The target was the 50S ribosome-binding protein YggL from Hymenobacter.

Target sequence: MKKRLRKKLRLREFKTRQWWMNCKFHPGLTEGRADEVKEIFSAFANAQGLFVFRAGSAEGYAFILDGSQHYKTPTEEQRLILTSFLQSLPEVASIEDKGLGYL

Starting minibinder sequence: MSVLELLKKLTEKQRKRLIRILERFVKEFDVPPYKNWEEAKKKYGYYELEDGNYIVGYDKNGNLIIVFKKGEKVFKFDFTKEEAERLLEIIQQ

Predicted structure:
């Protein structure tokens, strides 16, 4: 199979893993504020070259971070930076790193 | 063609793959479900997938919204336009 086709199809050397992680918010957060916090984190991750798939509510969010636009699995350095940023947000009570996986 | 138009054209196999991804997301996720199916239906109910178990629409920021009902639990997903397009690429591979 030619390299160009492998790249287009995200195969072999162009296949990437996604980073799975979630957080919980402190009790009493509004849906509107949770939405804002989710967008703040997502914008920061987008600036690192990552797509962010999101599911959640006022009690917390799950994030799946995907670097496949640039054919990269999120690095340990990126994950540390993003975890530290998310922990720095006053609304965030806890974070759980689910590791690397595939959608 | 819009993401909603593409979702309407999914084959049964592709639709089941989308559902499996959303269910897996919920399974791996320790966040409480979204509460109000009927409010979500009114707010986002542009299109239904799989006989009313899924609502698909857009929010005011243009994010793709998928609200998923499984039993009595309701879950909300949101994706930017670019993320929704990536999700569809994954489903169609």
């Amino acid at each position: 199979m030619k390299k160009r086709l492998r790249k287009k199809l995200r195969l072999r050397e162009f296949k990437t893993r996604q980073w799975w992680m979630n957080c919980k918010f402190h009790p009493g957060l509004t849906e509107g504020r949770a939405d804002e916090v989710k967008e703040i984190f997502s914008a920061f991750a987008n600036a690192q070259g990552l797509f962010v798939f999101r599911a959640g509510s006022a009690e917390g969010y799950a994030f799946i971070l995907d670097g496949s636009q640039h054919y990269k699995t999120p690095t340990e350095e990126q994950r540390l930076i993003l975890t530290s940023f998310l922990q720095s947000l006053p609304e965030v009570a806890s974070i759980e790193d689910k590791g690397l996986g595939y959608l | 063609m819009s993401v909603l138009e593409l979702l309407k054209k999914l084959t049964e196999k592709q639709r089941k793959r989308l559902i499996r991804i959303l269910e897996r997301f919920v399974k791996e996720f320790d966040v409480p479900p979204y509460k109000n199916w009927e409010e979500a239906k009114k707010k986002y109910g542009y299109y239904e997938l799989e006989d009313g178990n899924y609502i698909v629409g857009y929010d005011k920021n243009g994010n793709l919204i998928i609200v998923f009902k499984k039993g009595e639990k309701v879950f909300k997903f949101d994706f930017t336009k670019e993320e929704a397009e990536r999700l569809l690429e994954i489903i169609q591979q």

All structures and binding outcomes described here were predicted by computation, and none was measured.

## Candidate 1: Arg24Trp and Phe25Gly

In the binder's second helix, Arg24 lay against target Trp20 and hydrogen-bonded to the backbone of target Tyr102, while Phe25 covered target Phe53, Arg54, Ala55, Ala62 and Ile64. With tryptophan and glycine in their places, the candidate ranked about level with its parent, the best design so far, and was not kept.

Trp24 still touched target Trp20, but Gly25 had no steady partner. A new salt bridge from binder Asp30 to target Lys98 may have compensated, though the contacts did not really explain why so much lost packing was tolerated.

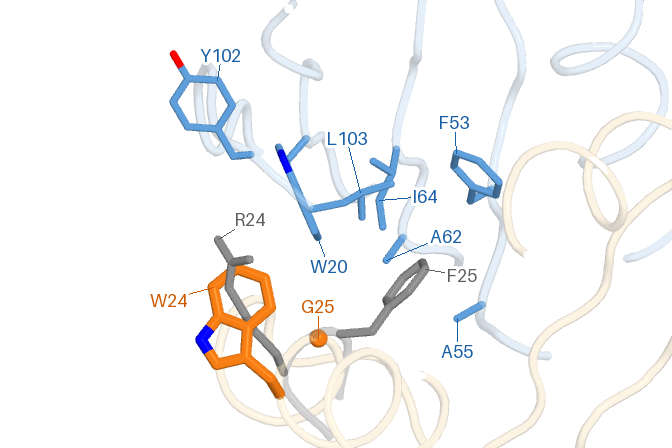
Phe25Gly and Arg24Trp are shown with old side chains in gray, new ones in orange, and target residues, including Trp20, Phe53 and Tyr102, in blue. The close-ups each come from a single predicted structure, whose polar contacts are dashed; the text goes by what most predictions agree on, which may be fewer bonds.

## Candidate 2: Asp30Gly

Glycine replaced Asp30, a binder loop residue close to the like charge of target Glu96. The modelled interaction was essentially unchanged, and the parent stayed. Gly30 made no lasting contact, so the repulsion was perhaps mild, or its relief was offset by a floppier loop.

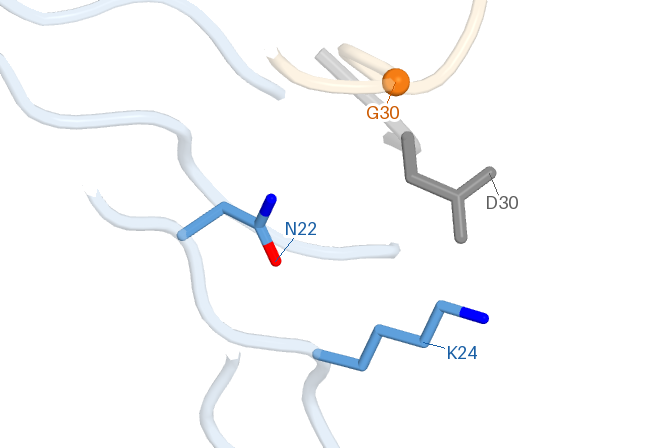
Asp30Gly is shown with target Asn22 and Lys24.

## Candidate 3: Phe77Asn

Phe77, on the binder's third strand, rested on target Ala55. Mutating it to asparagine gave a poorer predicted binder.

Asn77 kept that contact and hydrogen-bonded to the backbone of target Arg54, but binder Glu83 lost its contacts with target Phe51 and the Val52 backbone. The new bond apparently could not replace an aromatic ring that helped seat this region.

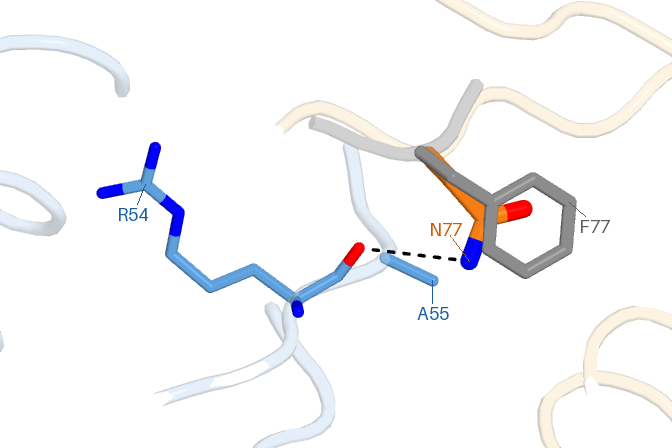
Phe77Asn appears beside target Arg54 and Ala55.

## Candidate 4: Phe77Tyr and Glu83Tyr

Tyrosines replaced both Phe77, over target Ala55, and Glu83 in the binder's fourth helix. The glutamate had touched target Phe51, Val52 and Phe53, with a hydrogen bond to the Val52 backbone. The ranking hardly moved, and neither mutation was retained.

Tyr77 stayed on target Ala55, while Tyr83 gave up the hydrogen bond and extended its packing to target Asp66. Both mutations may have been neutral, or their effects may have cancelled.

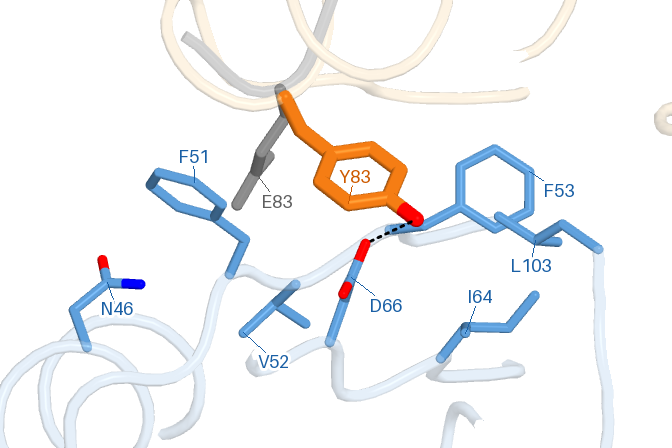
Glu83Tyr is drawn among target residues including Phe51, Val52, Phe53 and Asp66.

## Candidate 5: Phe29Ile and Glu83Lys

Phe29, in the binder's second helix, contacted target Asn22 and Ala62. It became isoleucine, while Glu83, lying along target Phe51 to Phe53, became lysine. The modelled interaction got weaker.

Ile29 held only target Ala62, and Lys83 lost target Phe53 and the bond to the Val52 backbone. Since both sites shed contacts, neither mutation could be blamed alone.

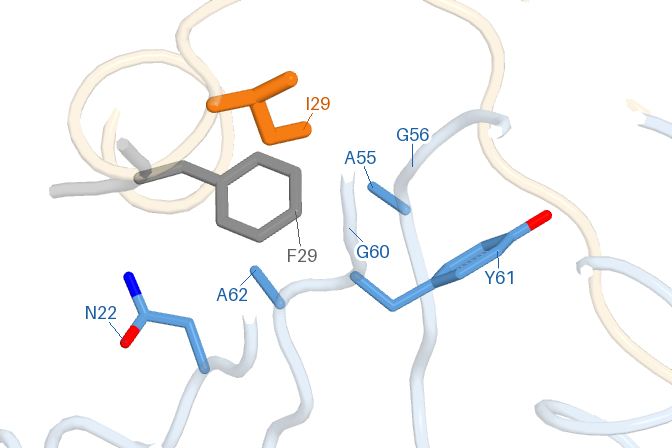
Phe29Ile is shown with target residues including Asn22 and Ala62.

## Candidate 6: Arg24Trp

Binder Arg24, the partner of target Trp20 and the Tyr102 backbone, was now mutated alone. This candidate ranked worse than the parent.

Trp24 packed against target Trp20 and Leu103, but the hydrogen bond vanished, as did one between binder Glu28 and target Lys98. Because the same mutation had been tolerated alongside Gly25, the bulky ring may have been hard to accommodate with Phe25 present.

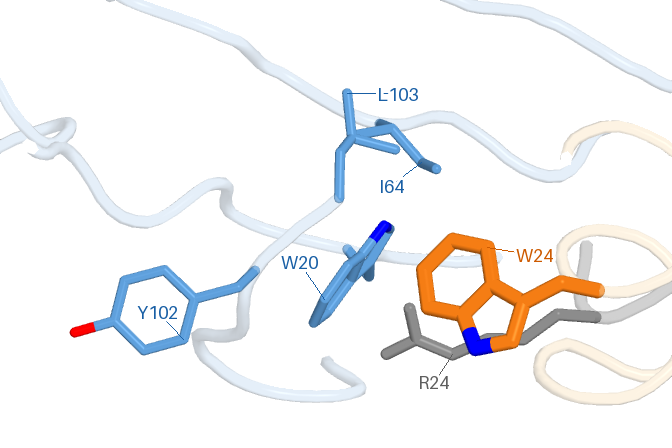
Arg24Trp is seen with target Trp20, Ile64, Tyr102 and Leu103.

## Candidate 7: Glu83Ser

Serine took the place of binder Glu83, shortening the side chain that ran along target Phe51, Val52 and Phe53. The result was a better predicted binder, and it became the parent.

Ser83 touched only target Phe53, but contacts shifted elsewhere. Binder Pro32 gained target Tyr61, binder Tyr34 gained target Ser57, and binder Phe25 traded target Arg54 and Ala55 for Trp20. A small, uncharged residue probably suited this largely nonpolar stretch and let the binder settle differently.

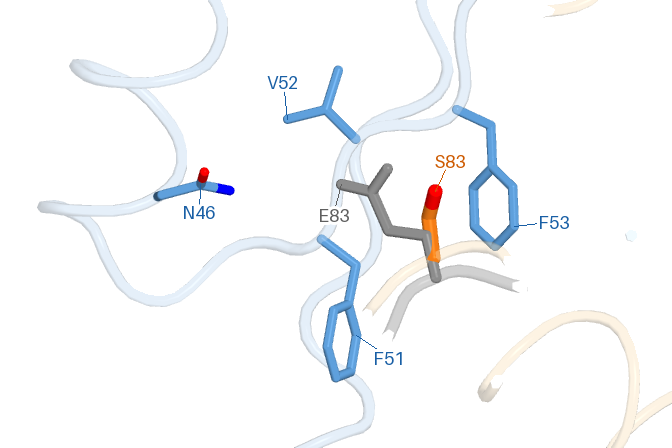
Glu83Ser is shown with target Asn46, Phe51, Val52 and Phe53.

## Candidate 8: Val31Trp and Gln93Leu

Binder Val31, a loop residue against target Ala55, became tryptophan, and the terminal Gln93, which had no stable contact, became leucine. Together they weakened the modelled interaction.

Trp31 lay against target Asn22, Lys24, Glu59 and Gly60, and the backbone hydrogen bond between binder Phe29 and target Asn22 was lost. Leu93 remained unengaged, making loop crowding the likelier cause, although the mutations were not tested separately.

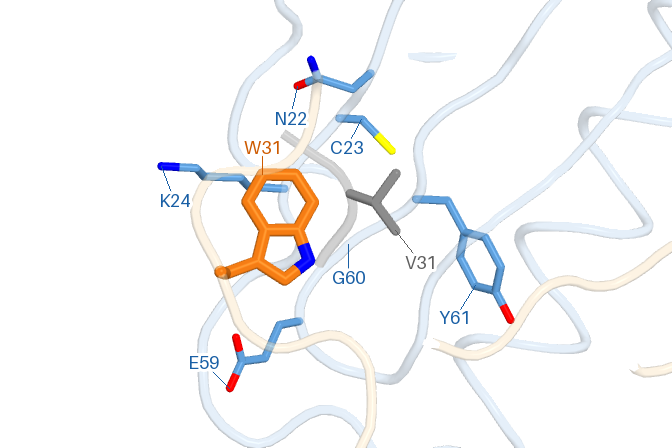
Val31Trp is shown near target Asn22, Lys24, Glu59 and Gly60, with the old binder laid onto the new pose.

## Candidate 9: Lys76His

Lys76, on the binder's third strand, paired backbone to backbone with target Gly56. With histidine there, the candidate ranked far worse.

The pairing survived, but binder Pro32 lost target Tyr61 and binder Pro33 lost its backbone hydrogen bond to target Ser57. Histidine is shorter and mostly uncharged, so lysine's reach and charge may have mattered near the target's acidic helix. The contacts only partly explained so large a drop.

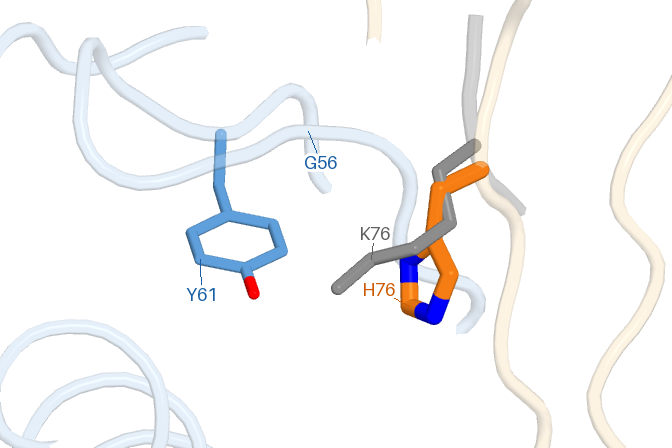
Lys76His appears with target Gly56 and Tyr61.

## Candidate 10: Pro32Asn

Asparagine replaced binder Pro32, which nestled against target Gly60, Tyr61 and Ala62. This made a poorer predicted binder.

Asn32 touched only target Glu59, binder Val31 left target Ala55, and binder Phe29 lost its backbone bond to target Asn22. Proline's rigid ring had probably held the loop in a shape that positioned its neighbours.

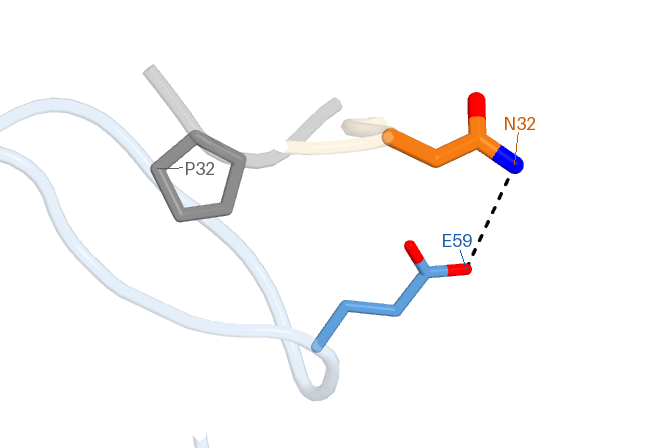
Pro32Asn is shown beside target Glu59, with the old binder superposed on the new pose.

## Candidate 11: Asn36Ser

Binder Asn36, in a loop, only grazed target Glu31. Serine left the ranking much as it was and was not adopted. Ser36 had no regular contact with the target, suggesting that this position contributed little.

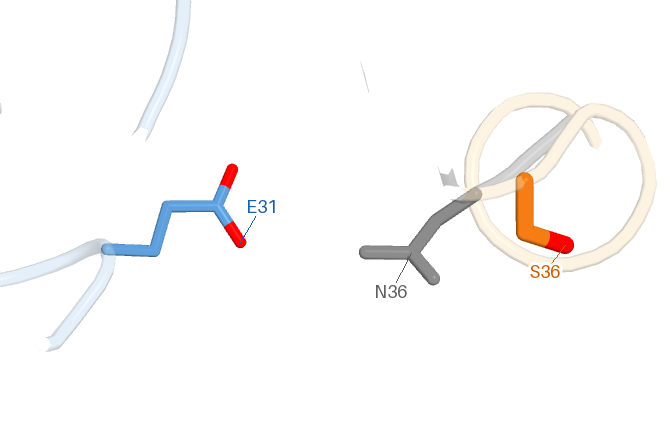
Asn36Ser is drawn with target Glu31.

## Candidate 12: Phe29Leu

In the current parent, binder Phe29 lay against target Trp20 and Lys98 and made a backbone hydrogen bond to target Asn22. On mutation to leucine, the modelled interaction got stronger, and Leu29 was carried forward with Ser83.

Leucine preserved those contacts and added target Met21, Ala62 and Ile64, while binder Phe25 regained target Arg54 and Ala55. Its branched, nonpolar tip seemed to fit this face of the target's strands better than a flat ring.

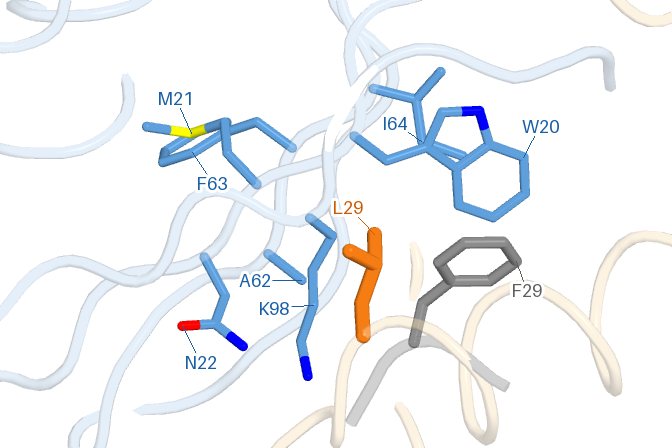
Phe29Leu is shown among target residues including Trp20, Met21, Ala62 and Ile64.

## Candidate 13: Arg17Lys

Arg17, in the binder's second helix, had no persistent target contact and was changed to lysine. The candidate ranked about the same, so the parent stood. Lys17 also found no partner, consistent with a charge-preserving swap away from the interface.

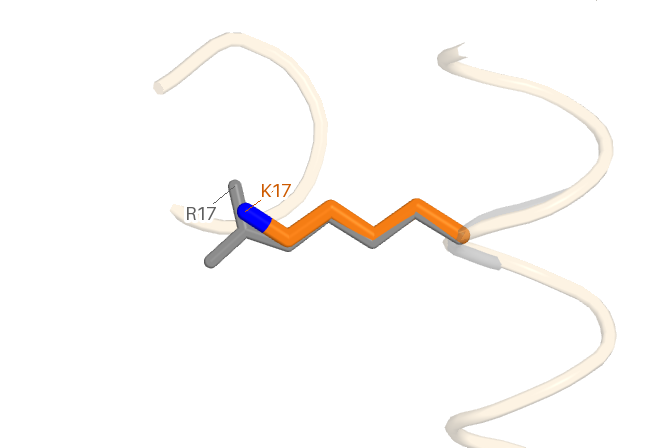
Arg17Lys is shown with no target residue close enough to draw.

## Candidate 14: Thr80Asp and Leu87Phe

Binder Thr80, in a loop, brushed target Arg54, and Leu87, in the fourth helix, just reached target Phe53. Changing them to aspartate and phenylalanine produced a better predicted binder, and both mutations joined the parent.

Phe87 packed against target Phe53 and Leu103, whereas Asp80 only skimmed target Asn46 and Arg54. Binder Ile90 also reached target Phe53, and Ser83 hydrogen-bonded to the target's Val52 backbone. Fuller hydrophobic packing was a plausible cause, but an acid near target Arg54 could also have helped.

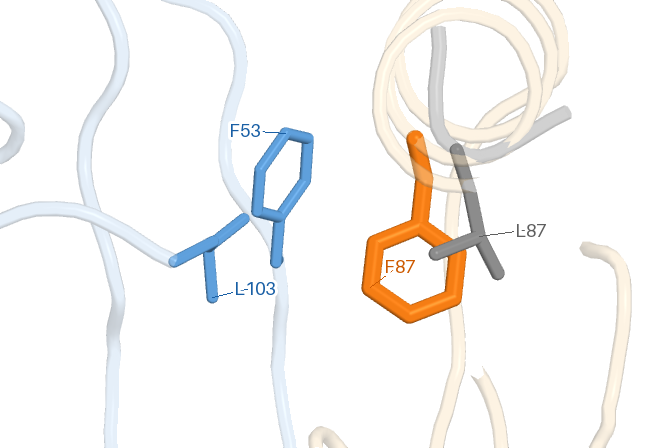
Leu87Phe appears with target Phe53 and Leu103.

## Candidate 15: Ser83Tyr

Binder Ser83, now touching target Phe53 and bonded to the Val52 backbone, was enlarged to tyrosine. The candidate ranked worse.

Tyr83 spread over target Phe51, Val52 and Phe53 and hydrogen-bonded to target Asp66. However, binder Arg24 lost target Trp20, and binder Phe25 lost target Arg54 and Ala55. The extra local contact apparently came at the cost of fit elsewhere.

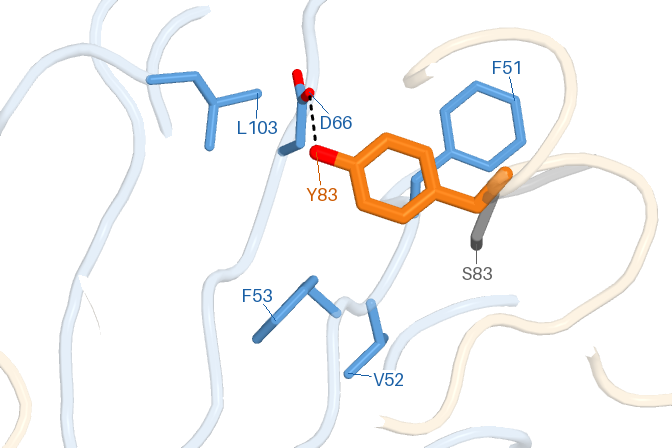
Ser83Tyr is shown with target Phe51, Val52, Phe53, Asp66 and Leu103.

## Candidate 16: Tyr34Lys

Lysine replaced Tyr34, a binder loop residue that leaned on target Glu31 and hydrogen-bonded to it. The modelled interaction became far weaker.

Despite its opposite charge, Lys34 formed no steady contact with that glutamate. The whole pose shifted, bringing binder Val3 and Leu4 onto the target while Arg24 and Phe25 lost contacts. The tyrosine may have anchored the loop and, through it, the binder's orientation.

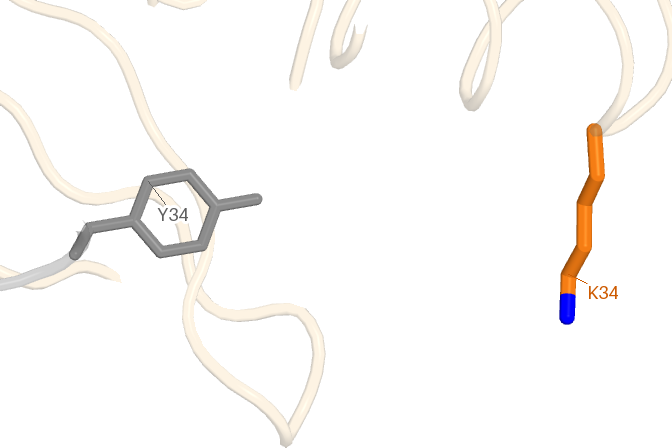
Tyr34Lys is shown with the old binder laid onto the new pose and no target residue near enough to draw.

## Candidate 17: Arg86Phe

Arg86, in the binder's fourth helix, lay across target Phe51 and Phe53, with a salt bridge to Asp66 and a hydrogen bond to Ser68, though close to the target's positive Arg10. The phenylalanine variant was a poorer predicted binder.

Phe86 contacted target Arg10, Phe51, Ser68 and Gln69 but could make neither polar link. Those links probably outweighed any benefit from removing the repulsion.

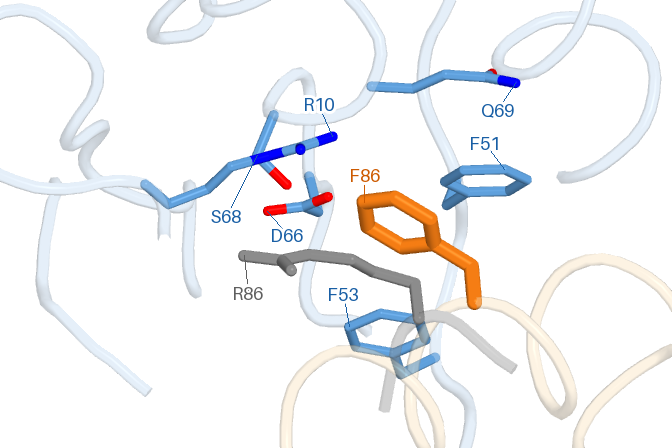
Arg86Phe is drawn with target residues including Arg10, Phe51, Asp66 and Ser68.

## Candidate 18: Glu28Asp

Glu28, in the binder's second helix, rested against target Trp20 and was shortened to aspartate. The modelled interaction held steady, and the parent was retained. Asp28 made the same contact, so either acid seemed long enough.

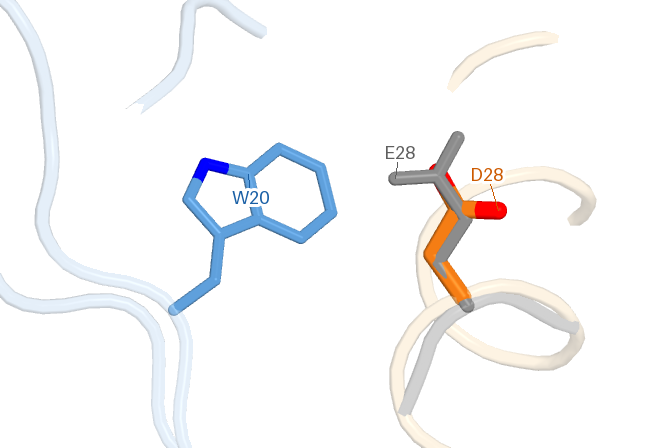
Glu28Asp is shown beside target Trp20.

## The resulting design

The best design was candidate 14, carrying Phe29Leu, Thr80Asp, Glu83Ser and Leu87Phe. It ranked far better than the starting design, and its interface was predicted with confidence.

Final sequence: MSVLELLKKLTEKQRKRLIRILERFVKELDVPPYKNWEEAKKKYGYYELEDGNYIVGYDKNGNLIIVFKKGEKVFKFDFDKESAERFLEIIQQ

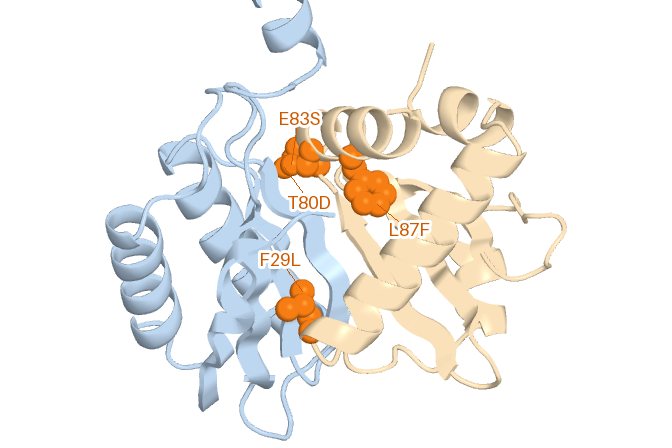
The final complex is shown with the target in pale blue, the binder in pale orange, and side chains that differ from the start as orange spheres.

The predictions favored well-fitted hydrophobic cover for the target's strands. Binder Phe25 and Leu29 covered the surface around target Trp20, Ala55, Ala62 and Ile64, with leucine preferred to phenylalanine at 29, although Phe25 was not shown to be essential. Binder Phe79, Phe87 and Ile90 gathered around target Phe53, but the benefit of Phe87 was seen only together with Asp80. At binder position 83, a small serine was preferred to glutamate or tyrosine.

Around this packing, the favored design paired its third strand with the backbone of target Arg54 and Gly56. That strand did best with lysine at 76 and an aromatic ring at 77, while its Asp78, never varied, formed salt bridges with target Lys38 and Arg54. The models also preferred the binder's hydrogen-bonding arginines at 24 and 86, rigid proline at 32 and tyrosine at 34. They argued against trading those arginines for aromatic rings, disturbing the loop from 31 to 34, or adding bulk that gained contacts locally while unseating others.